Engineer: What surface of the target does the binder cover?

Analyst: A mostly helical face of an acyl carrier protein from the Bacteroidota/Chlorobiota group, where acidic side chains lie beside hydrophobic ones. The binder is an antibody Fv.

Engineer: The target sequence is: MLNSVNQQVIDFTAAYTGTSPGAIDDSTTLVSLGIVTREDCVEYIIELEDSFNLTYEEGDANGIETVGNATALIEKKLGGPAS

The starting binder is: VH: EVKLHQSGAELVNPGASVKISCKAPGYSLIFFRIEWVKQRPGHGLEWIGEINVLIGNTNYNEKFKDKATFTADTSSNTAYMQLSSLTSDDSAVYYCAKGRRHYWGQGTTVTVSS VL: DIELTQSPSSMYASLGERVTITCKASQDIKKKLNWFQQKPGKSPKTLIYHASYLSDGVPSRFSGSGSGQDYSLIISSLEFEDMGIYYCLQFGSDTSTFGGGTKLELK

In silico complex, binder last:
């Protein structure tokens, strides 16, 4: 059974950062998890999108500050029309 | 730098099978794409295929489709590649790599005796 | 399958020289290309990921560029430790392909 996109993003983020998934929710900032620089965020988003078999596109990491923002990005790319 | 740890060298008879393991210390490997790569002595890198356990997906190079099988064990946090029906052409170093940044394992040498 | 043609297959270069290695894909791979360095007896080491992002700990003299079908790895000023074999890998489809490799030798 597949978990929700949000739970899958939380589980990925916990594995990526070495933290407990129970310590992460939508409001958790990427900075608080050690994803601090612009380059850190791009790297995280590349790997997150790849875990969903999605293609990273320039600008995808823009405005991604929280785990909730990352969930919204994934939901958009999974359910939205391709541009 | 986190390195992937692969199982040790194998000396095996023709016709046998081997199972190579790949794991990362300290966290779950199964949320990442794991790629498998072959390199014969004096040759370039050859992509065998990949597994993404999170979405339940495997892709194989057609050349290796009947040779290699990828699995993962969530309880041991380990990815595996099984090579079957070994011949001397299968003697090589085999690598695993994690994610799109390709964090590489140290390699596993398989030697198929004659 | 996406074909990936890496050039040159080997080259000699002098210390301090600018070195360019290219990979051409048979179709648009949307920057889904990595560059690796391999030294004798060692695992490959990732230099550049997703066409242009420099991997952690890789000297800034390395850079990657390109889009569509055409990609380049550039060493701005060659150093002795840069000797080895370089590979590109495309992952623009379900099946990935390595380039044939470029052996970089001093002189």
């Amino acid at each position: 059974m597949l978990n929700s996109v949000n739970q899958q993003v939380i589980d990925f983020t916990a594995a990526y950062t070495g933290t407990s998934p129970g310590a992460i929710d939508d409001s958790t900032t990427l900075v608080s998890l050690g994803i601090v620089t612009r380059e850190d965020c791009v790297e995280y988003i590349i790997e997150l999108e790849d875990s969903f078999n999605l293609t990273y596109e320039e600008g995808d990491a823009n405005g991604i500050e929280t785990v909730g923002n990352a969930t919204a990005l994934i939901e958009k790319k999974l359910g939205g029309p391709a541009s | 730098e986190v390195k992937l740890h692969q199982s040790g060298a194998e000396l095996v008879n023709p016709g046998a099978s081997v199972k190579i393991s790949c794991k990362a210390p300290g966290y779950s490997l199964i949320f990442f794409r794991i790629e498998w790569v072959k390199q014969r002595p004096g040759h370039g890198l050859e992509w065998i295929g990949e597994i993404n356990v999170l979405i339940g997906n495997t892709n194989y190079n057609e050349k290796f489709k009947d040779k290699a099988t990828f699995t993962a064990d969530t309880s041991s946090n380990t990815a595996y590649m099984q090579l079957s029906s070994l011949t001397s052409d299968d003697s090589a170093v085999y690598y695993c790599a994690k994610g799109r940044r390709h964090y590489w394992g140290q390699g596993t040498t398989v030697t198929v005796s004659s | 399958d996406i074909e990936l043609t890496q050039s040159p297959s080997s080259m000699y270069a002098s210390l301090g020289e600018r070195v360019t290695i290219t990979c051409k894909a048979s179709q648009d791979i949307k920057k889904k290309l990595n560059w690796f360095q391999q030294k004798p007896g060692k695992s490959p080491k990732t230099l550049i990921y997703h066409a242009s992002y420099l991997s952690d700990g890789v000297p800034s003299r390395f850079s990657g560029s390109g889009s569509g079908q055409d990609y380049s790895l550039i060493i701005s000023s060659l150093e002795f430790e840069d000797m080895g074999i370089y590979y590109c890998l495309q992952f623009g489809s379900d099946t990935s392909t390595f380039g044939g490799g470029t052996k970089l030798e001093l002189k």

Analyst: Every structure and outcome here is a model's prediction, unverified by measurement. H: and L: mark the binder's heavy and light chains, numbered sequentially, and unprefixed residues are the target's. Each round is compared with the template, the best design so far.

Engineer: Say we put H:F32N into the binder. Gain, loss, or no real change in binding?

Analyst: A large predicted loss. In CDR-H1, H:F32 rests against F12, A15 and Y16. With asparagine, the model finds no reliable placement for the binder, probably because a small polar amide cannot cover that hydrophobic patch.

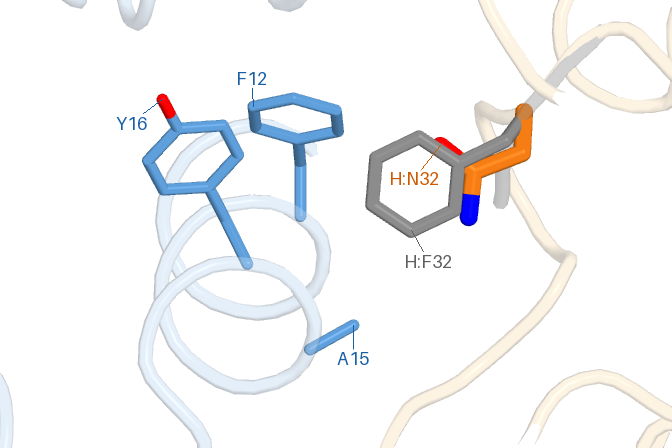
H:F32N laid onto the template's pose, with the old side chain gray, the new one orange, and target residues F12, A15 and Y16 blue. These views use one predicted model apiece and draw its polar contacts as dashes; a bond that most other predictions lack is treated as absent in the text.

Engineer: Choose one label for H:F31L/H:G99R: beneficial, detrimental, or neutral.

Analyst: Strongly detrimental, as modelled. H:F31 in CDR-H1 covers D11, F12 and A15, while H:G99 in CDR-H3 just grazes E47. The variant has no convincing pose. Either the lost ring or the added bulk could be responsible.

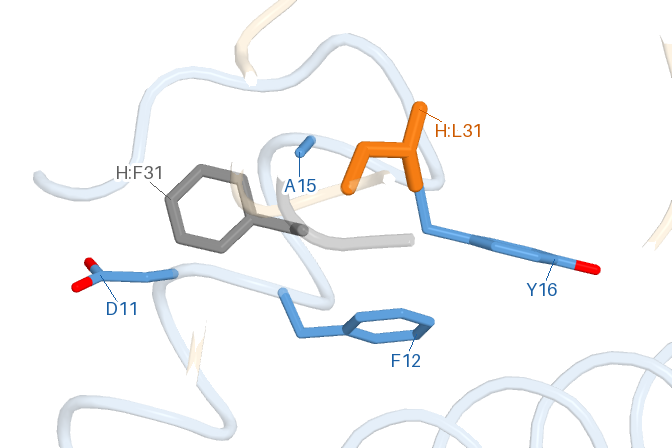
H:F31L with D11, F12, A15 and Y16.

Engineer: Does L:H50Y favour binding or disfavour it?

Analyst: It is predicted to favour it, and joins the template. This CDR-L2 position lies against I46 and Y56 before and after. The larger ring may cover those hydrophobic side chains better, outweighing a salt bridge lost between L:K31 and E58.

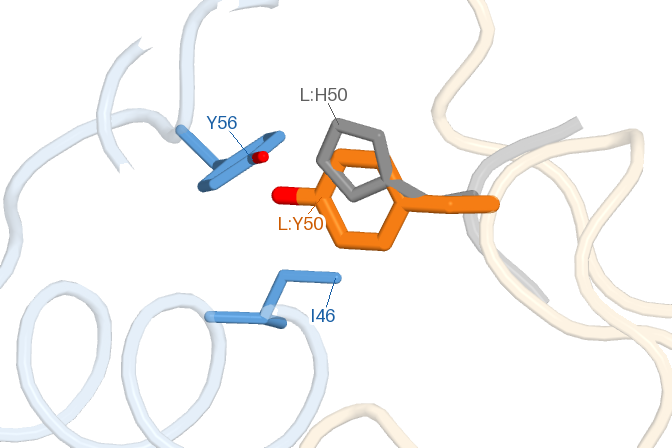
L:H50Y with I46 and Y56.

Engineer: Suppose we make H:R101H. Gain, loss, or no real change?

Analyst: No real change is expected, so the template stands. Histidine in this CDR-H3 position gives up arginine's salt bridge to E43, but still touches E43 and keeps the backbone hydrogen bond to E47. Elsewhere H:F32 leaves A15, while the L:K31 bridge to E58 returns, perhaps compensating.

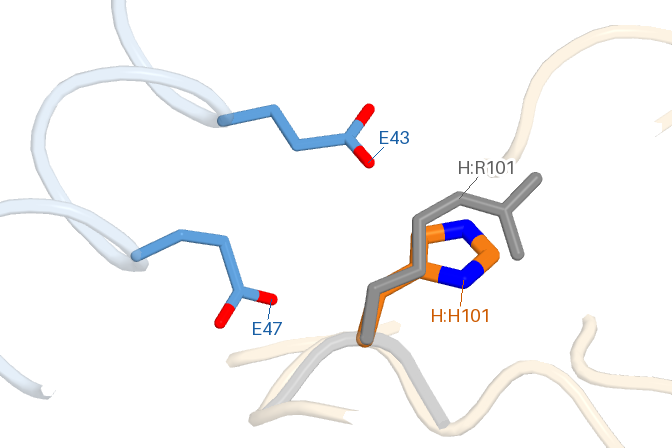
H:R101H with E43 and E47.

Engineer: Is H:G99P beneficial, detrimental, or neutral?

Analyst: Severely detrimental in the prediction. Glycine hardly reaches E47, yet proline leaves no dependable pose. Lost contact cannot explain that; proline's rigid ring may prevent a backbone shape that CDR-H3 needs.

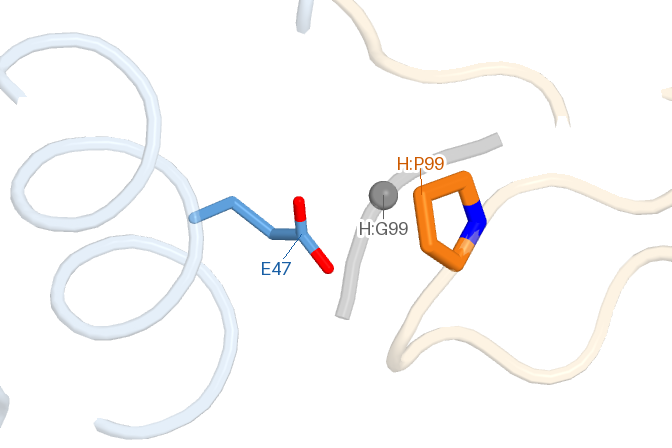
H:G99P beside E47.

Engineer: Does H:N52R help binding or hinder it?

Analyst: It helps in the model, and is carried forward. The CDR-H2 asparagine only brushes D50 and S51, whereas arginine hydrogen-bonds to N53 and the D50 backbone, so longer reach probably matters. Among other adjustments, H:R33 loses its bond to N53, H:S28 meets A15, and H:F32 trades A15 for E47.

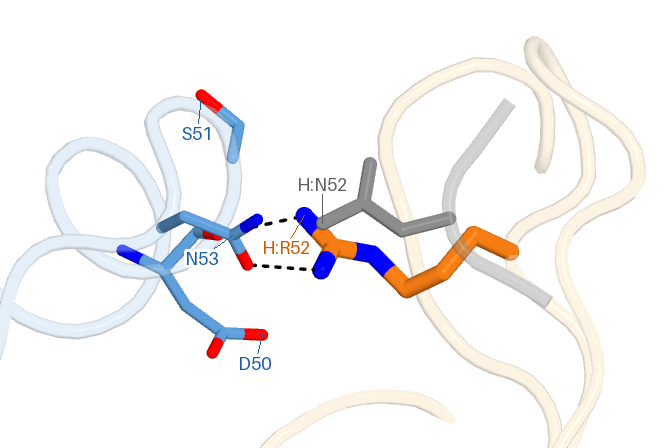
H:N52R with D50, S51 and N53.

Engineer: Say we introduce H:L54R/L:Y49W. Gain, loss, or no real change?

Analyst: No real predicted change, and neither is kept. H:L54 in CDR-H2 has no stable partner, while arginine hydrogen-bonds to Q8 and the S51 backbone. Framework residue L:Y49 touches I46, and tryptophan adds E39, V42 and E43. Losses elsewhere, including the H:R100 salt bridge to D50, may cancel these additions.

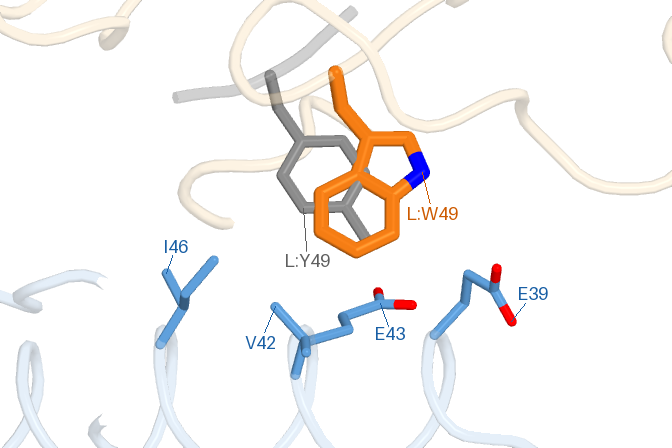
L:Y49W with E39, V42, E43 and I46.

Engineer: Pick a label for H:L54R alone: beneficial, detrimental, or neutral.

Analyst: Detrimental, by the prediction. Arginine hydrogen-bonds to Q8 and S51, which leucine cannot do. However, H:Y103 stops leaning on E43, and L:D56 comes near that same acid. Repulsion between them may offset the new bonds.

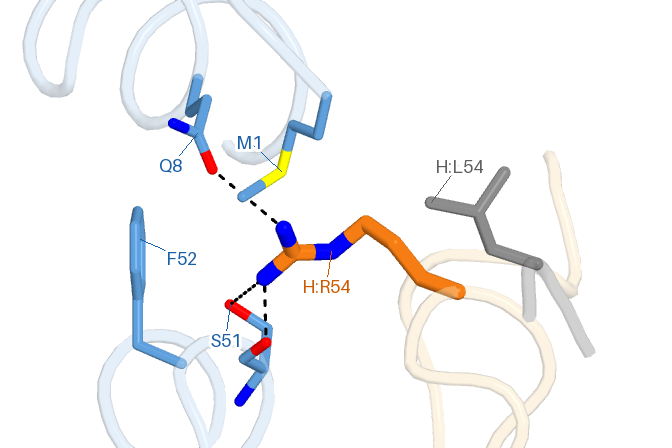
H:L54R with Q8, S51 and F52.

Engineer: And does L:Y49W alone favour binding or disfavour it?

Analyst: Neither, the model suggests. The wider ring again extends from I46 to E39, V42 and E43, but H:R101 loses its backbone bond to E47. Touching more residues need not improve a design. The contacts leave unclear why the pair escapes the cost of H:L54R.

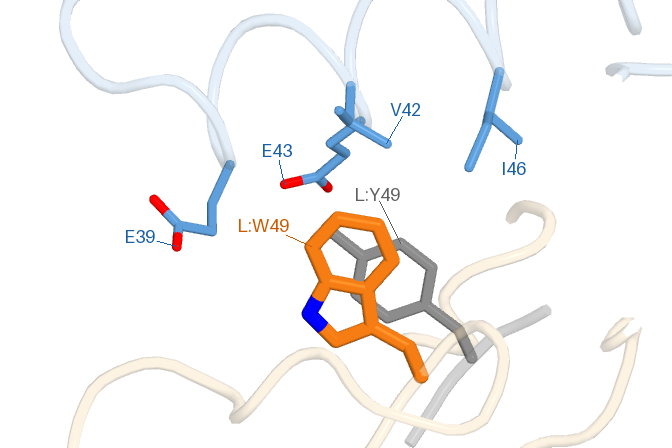
The single edit L:Y49W with E39, V42, E43 and I46.

Engineer: Say we make H:F31L by itself. Gain, loss, or no real change?

Analyst: A large computed loss, even without H:G99R. Phenylalanine covers D11, F12 and A15, but leucine only skims A15 and S51. The binder shifts, and H:F32 comes off Y16 and E47. Hydrophobicity alone seems insufficient without the broad, flat ring.

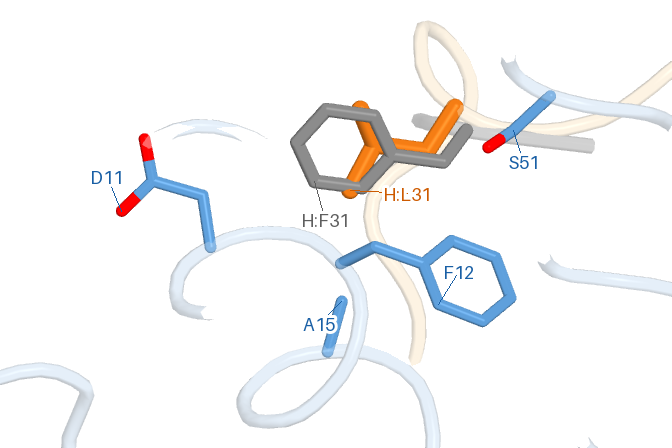
H:F31L with D11, F12, A15 and S51.

Engineer: Which label fits H:G99H: beneficial, detrimental, or neutral?

Analyst: Heavily detrimental, as predicted. Glycine's faint contact with E47 gives way to an uncertain pose. Histidine lacks proline's backbone constraint, so the wider problem may be that this loop has no room for a side chain.

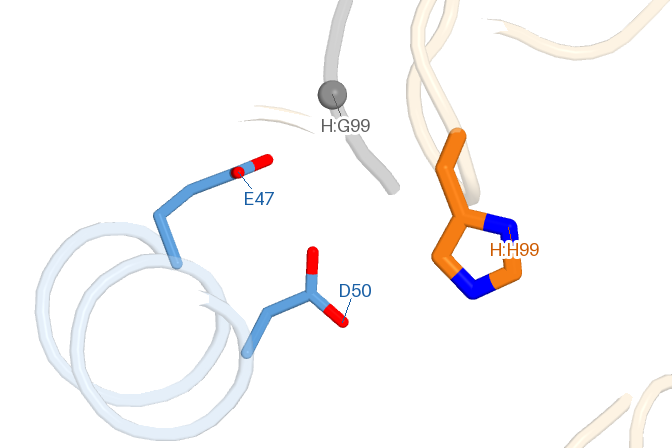
H:G99H with E47 and D50.

Engineer: Does H:R101Y favour binding or disfavour it?

Analyst: It is expected to disfavour it greatly. Arginine lies along E43, its backbone bonded to E47, and with tyrosine the binder cannot be placed reliably. Since histidine is tolerated on an earlier template, the longer rigid side chain may be more to blame than the lost charge.

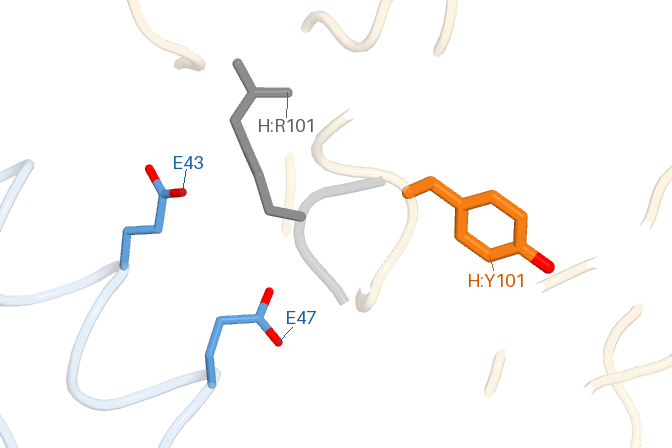
H:R101Y laid onto the template's pose, with E43 and E47.

Engineer: Suppose we introduce H:F31K. Gain, loss, or no real change?

Analyst: A large loss in the model. Lysine touches Y16 instead of D11, F12 and A15. The binder moves, H:F32 leaves F12, and H:R52 loses its bond to the D50 backbone. Even near acidic D11, a flexible positive side chain appears a poor substitute for the ring.

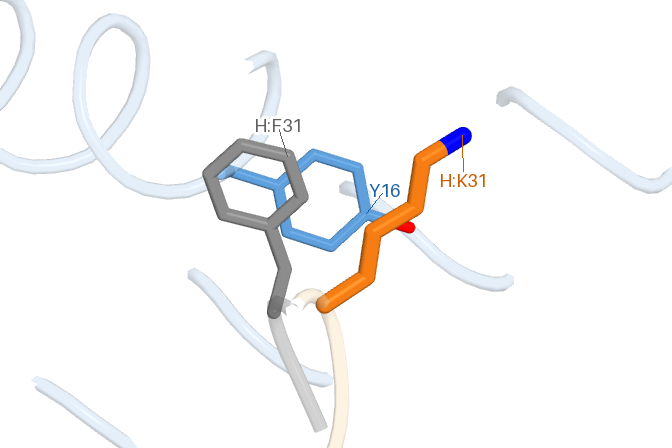
H:F31K beside Y16, with the template laid onto the new pose.

Engineer: Choose a label for H:S28V: beneficial, detrimental, or neutral.

Analyst: Neutral, as computed, so serine stays. Both side chains sit against A15, suggesting that this CDR-H1 position accepts a small residue whether polar or not.

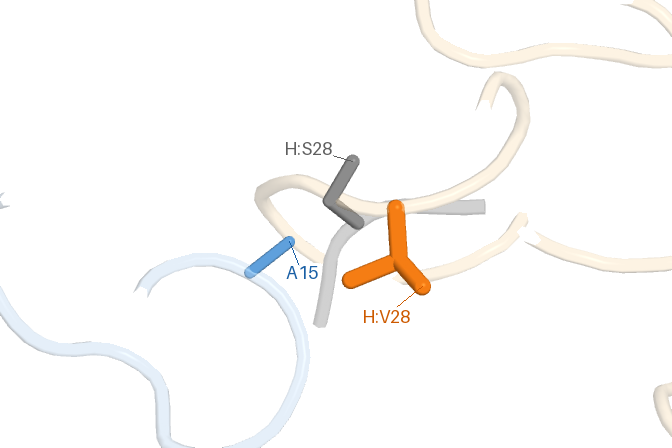
H:S28V beside A15.

Engineer: Does H:F32Y/H:G99L help binding or hinder it?

Analyst: It is predicted to hinder it badly. In the template, H:F32 meets F12, Y16 and E47, and H:G99 grazes E47; the variant has no trustworthy pose. Earlier rounds make the glycine replacement suspect, but the effect of tyrosine's added hydroxyl cannot be separated.

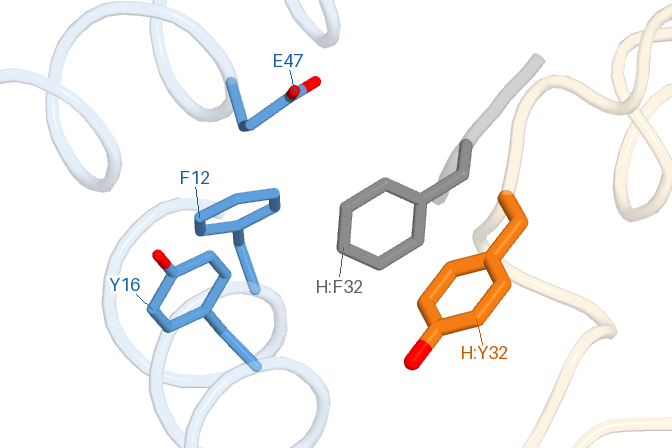
H:F32Y laid onto the template's pose, with F12, Y16 and E47.

Engineer: Say we engineer in H:R100W. Gain, loss, or no real change?

Analyst: A large expected loss. This CDR-H3 arginine forms a salt bridge with D50 and bonds to E47 through its backbone. Tryptophan loses both interactions, although it touches I46 and hydrogen-bonds to D50. Its bulk may keep the loop from seating against the acidic helix.

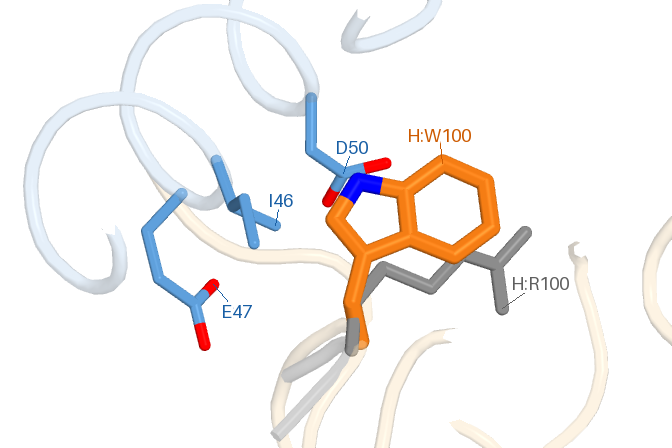
H:R100W with I46, E47 and D50.

Engineer: Is H:F32L beneficial, detrimental, or neutral?

Analyst: Detrimental in the model. Contact with F12, Y16 and E47 shrinks to a glancing touch on Y16. The binder shifts and H:F31 loses D11 and F12, so the neighbouring rings seem to hold each other in place.

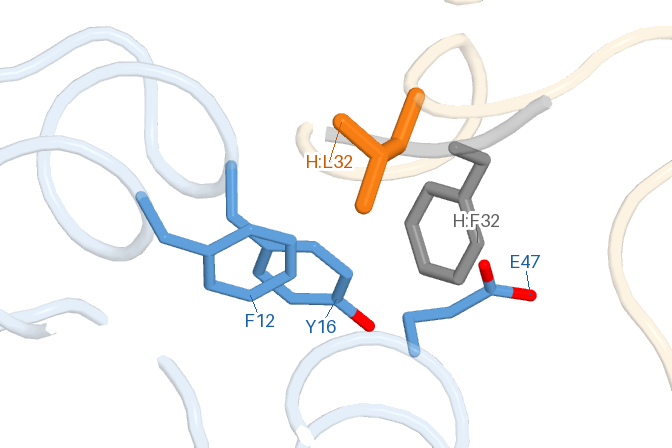
H:F32L with F12, Y16 and E47, the template laid onto the new pose.

Engineer: Does H:S28T/H:R100S favour binding or disfavour it?

Analyst: It favours it in the prediction, and both edits enter the template. Threonine keeps the contact with A15. H:S100 gives up the D50 salt bridge, but hydrogen-bonds to E47 with its hydroxyl and to E47 and D50 with its backbone. The pose shifts: H:R52 gains a salt bridge to D50, and H:F31 leaves F12 while its backbone bonds to S51. A small polar residue may let CDR-H3 settle closer, though neither edit can be credited alone.

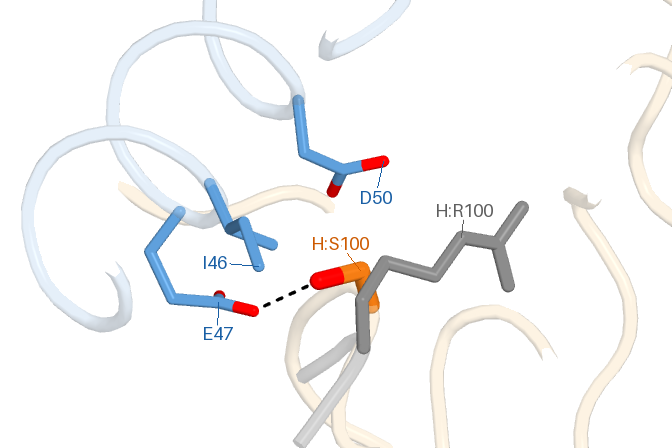
H:R100S with I46, E47 and D50.

Engineer: Which design is best overall?

Analyst: The one carrying H:S28T/H:N52R/H:R100S/L:H50Y. It is predicted to be far better than the start, with a confidently modelled interface.

Its sequence is: VH: EVKLHQSGAELVNPGASVKISCKAPGYTLIFFRIEWVKQRPGHGLEWIGEIRVLIGNTNYNEKFKDKATFTADTSSNTAYMQLSSLTSDDSAVYYCAKGSRHYWGQGTTVTVSS VL: DIELTQSPSSMYASLGERVTITCKASQDIKKKLNWFQQKPGKSPKTLIYYASYLSDGVPSRFSGSGSGQDYSLIISSLEFEDMGIYYCLQFGSDTSTFGGGTKLELK

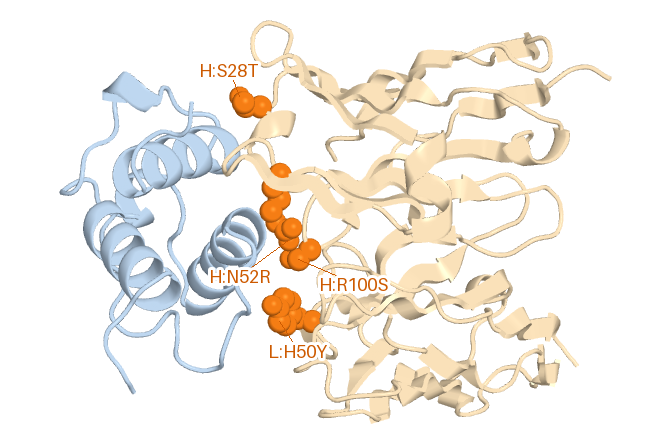
The whole final complex, with the target pale blue, the binder pale orange, and side chains that differ from the start as orange spheres.

Engineer: So what does this target want from a binder?

Analyst: The predictions favour aromatic rings on its hydrophobic patches. That means phenylalanine at H:31 and H:32 over the region of F12, A15 and Y16, and tyrosine at L:50 against I46 and Y56.

Along the acidic helix, they favour well-placed polar groups: arginine at H:52 reaching D50 and N53, and CDR-H3 backbone bonds to E47. That loop does best with glycine at H:99, serine at H:100 (seen only alongside H:T28), and arginine or histidine at H:101.

They argue against replacing that glycine, removing either CDR-H1 phenylalanine ring, or putting tryptophan at H:100 or tyrosine at H:101. Extra contacts from arginine at H:54 or tryptophan at L:49 bring no predicted gain, so judge each new contact by what it disturbs elsewhere.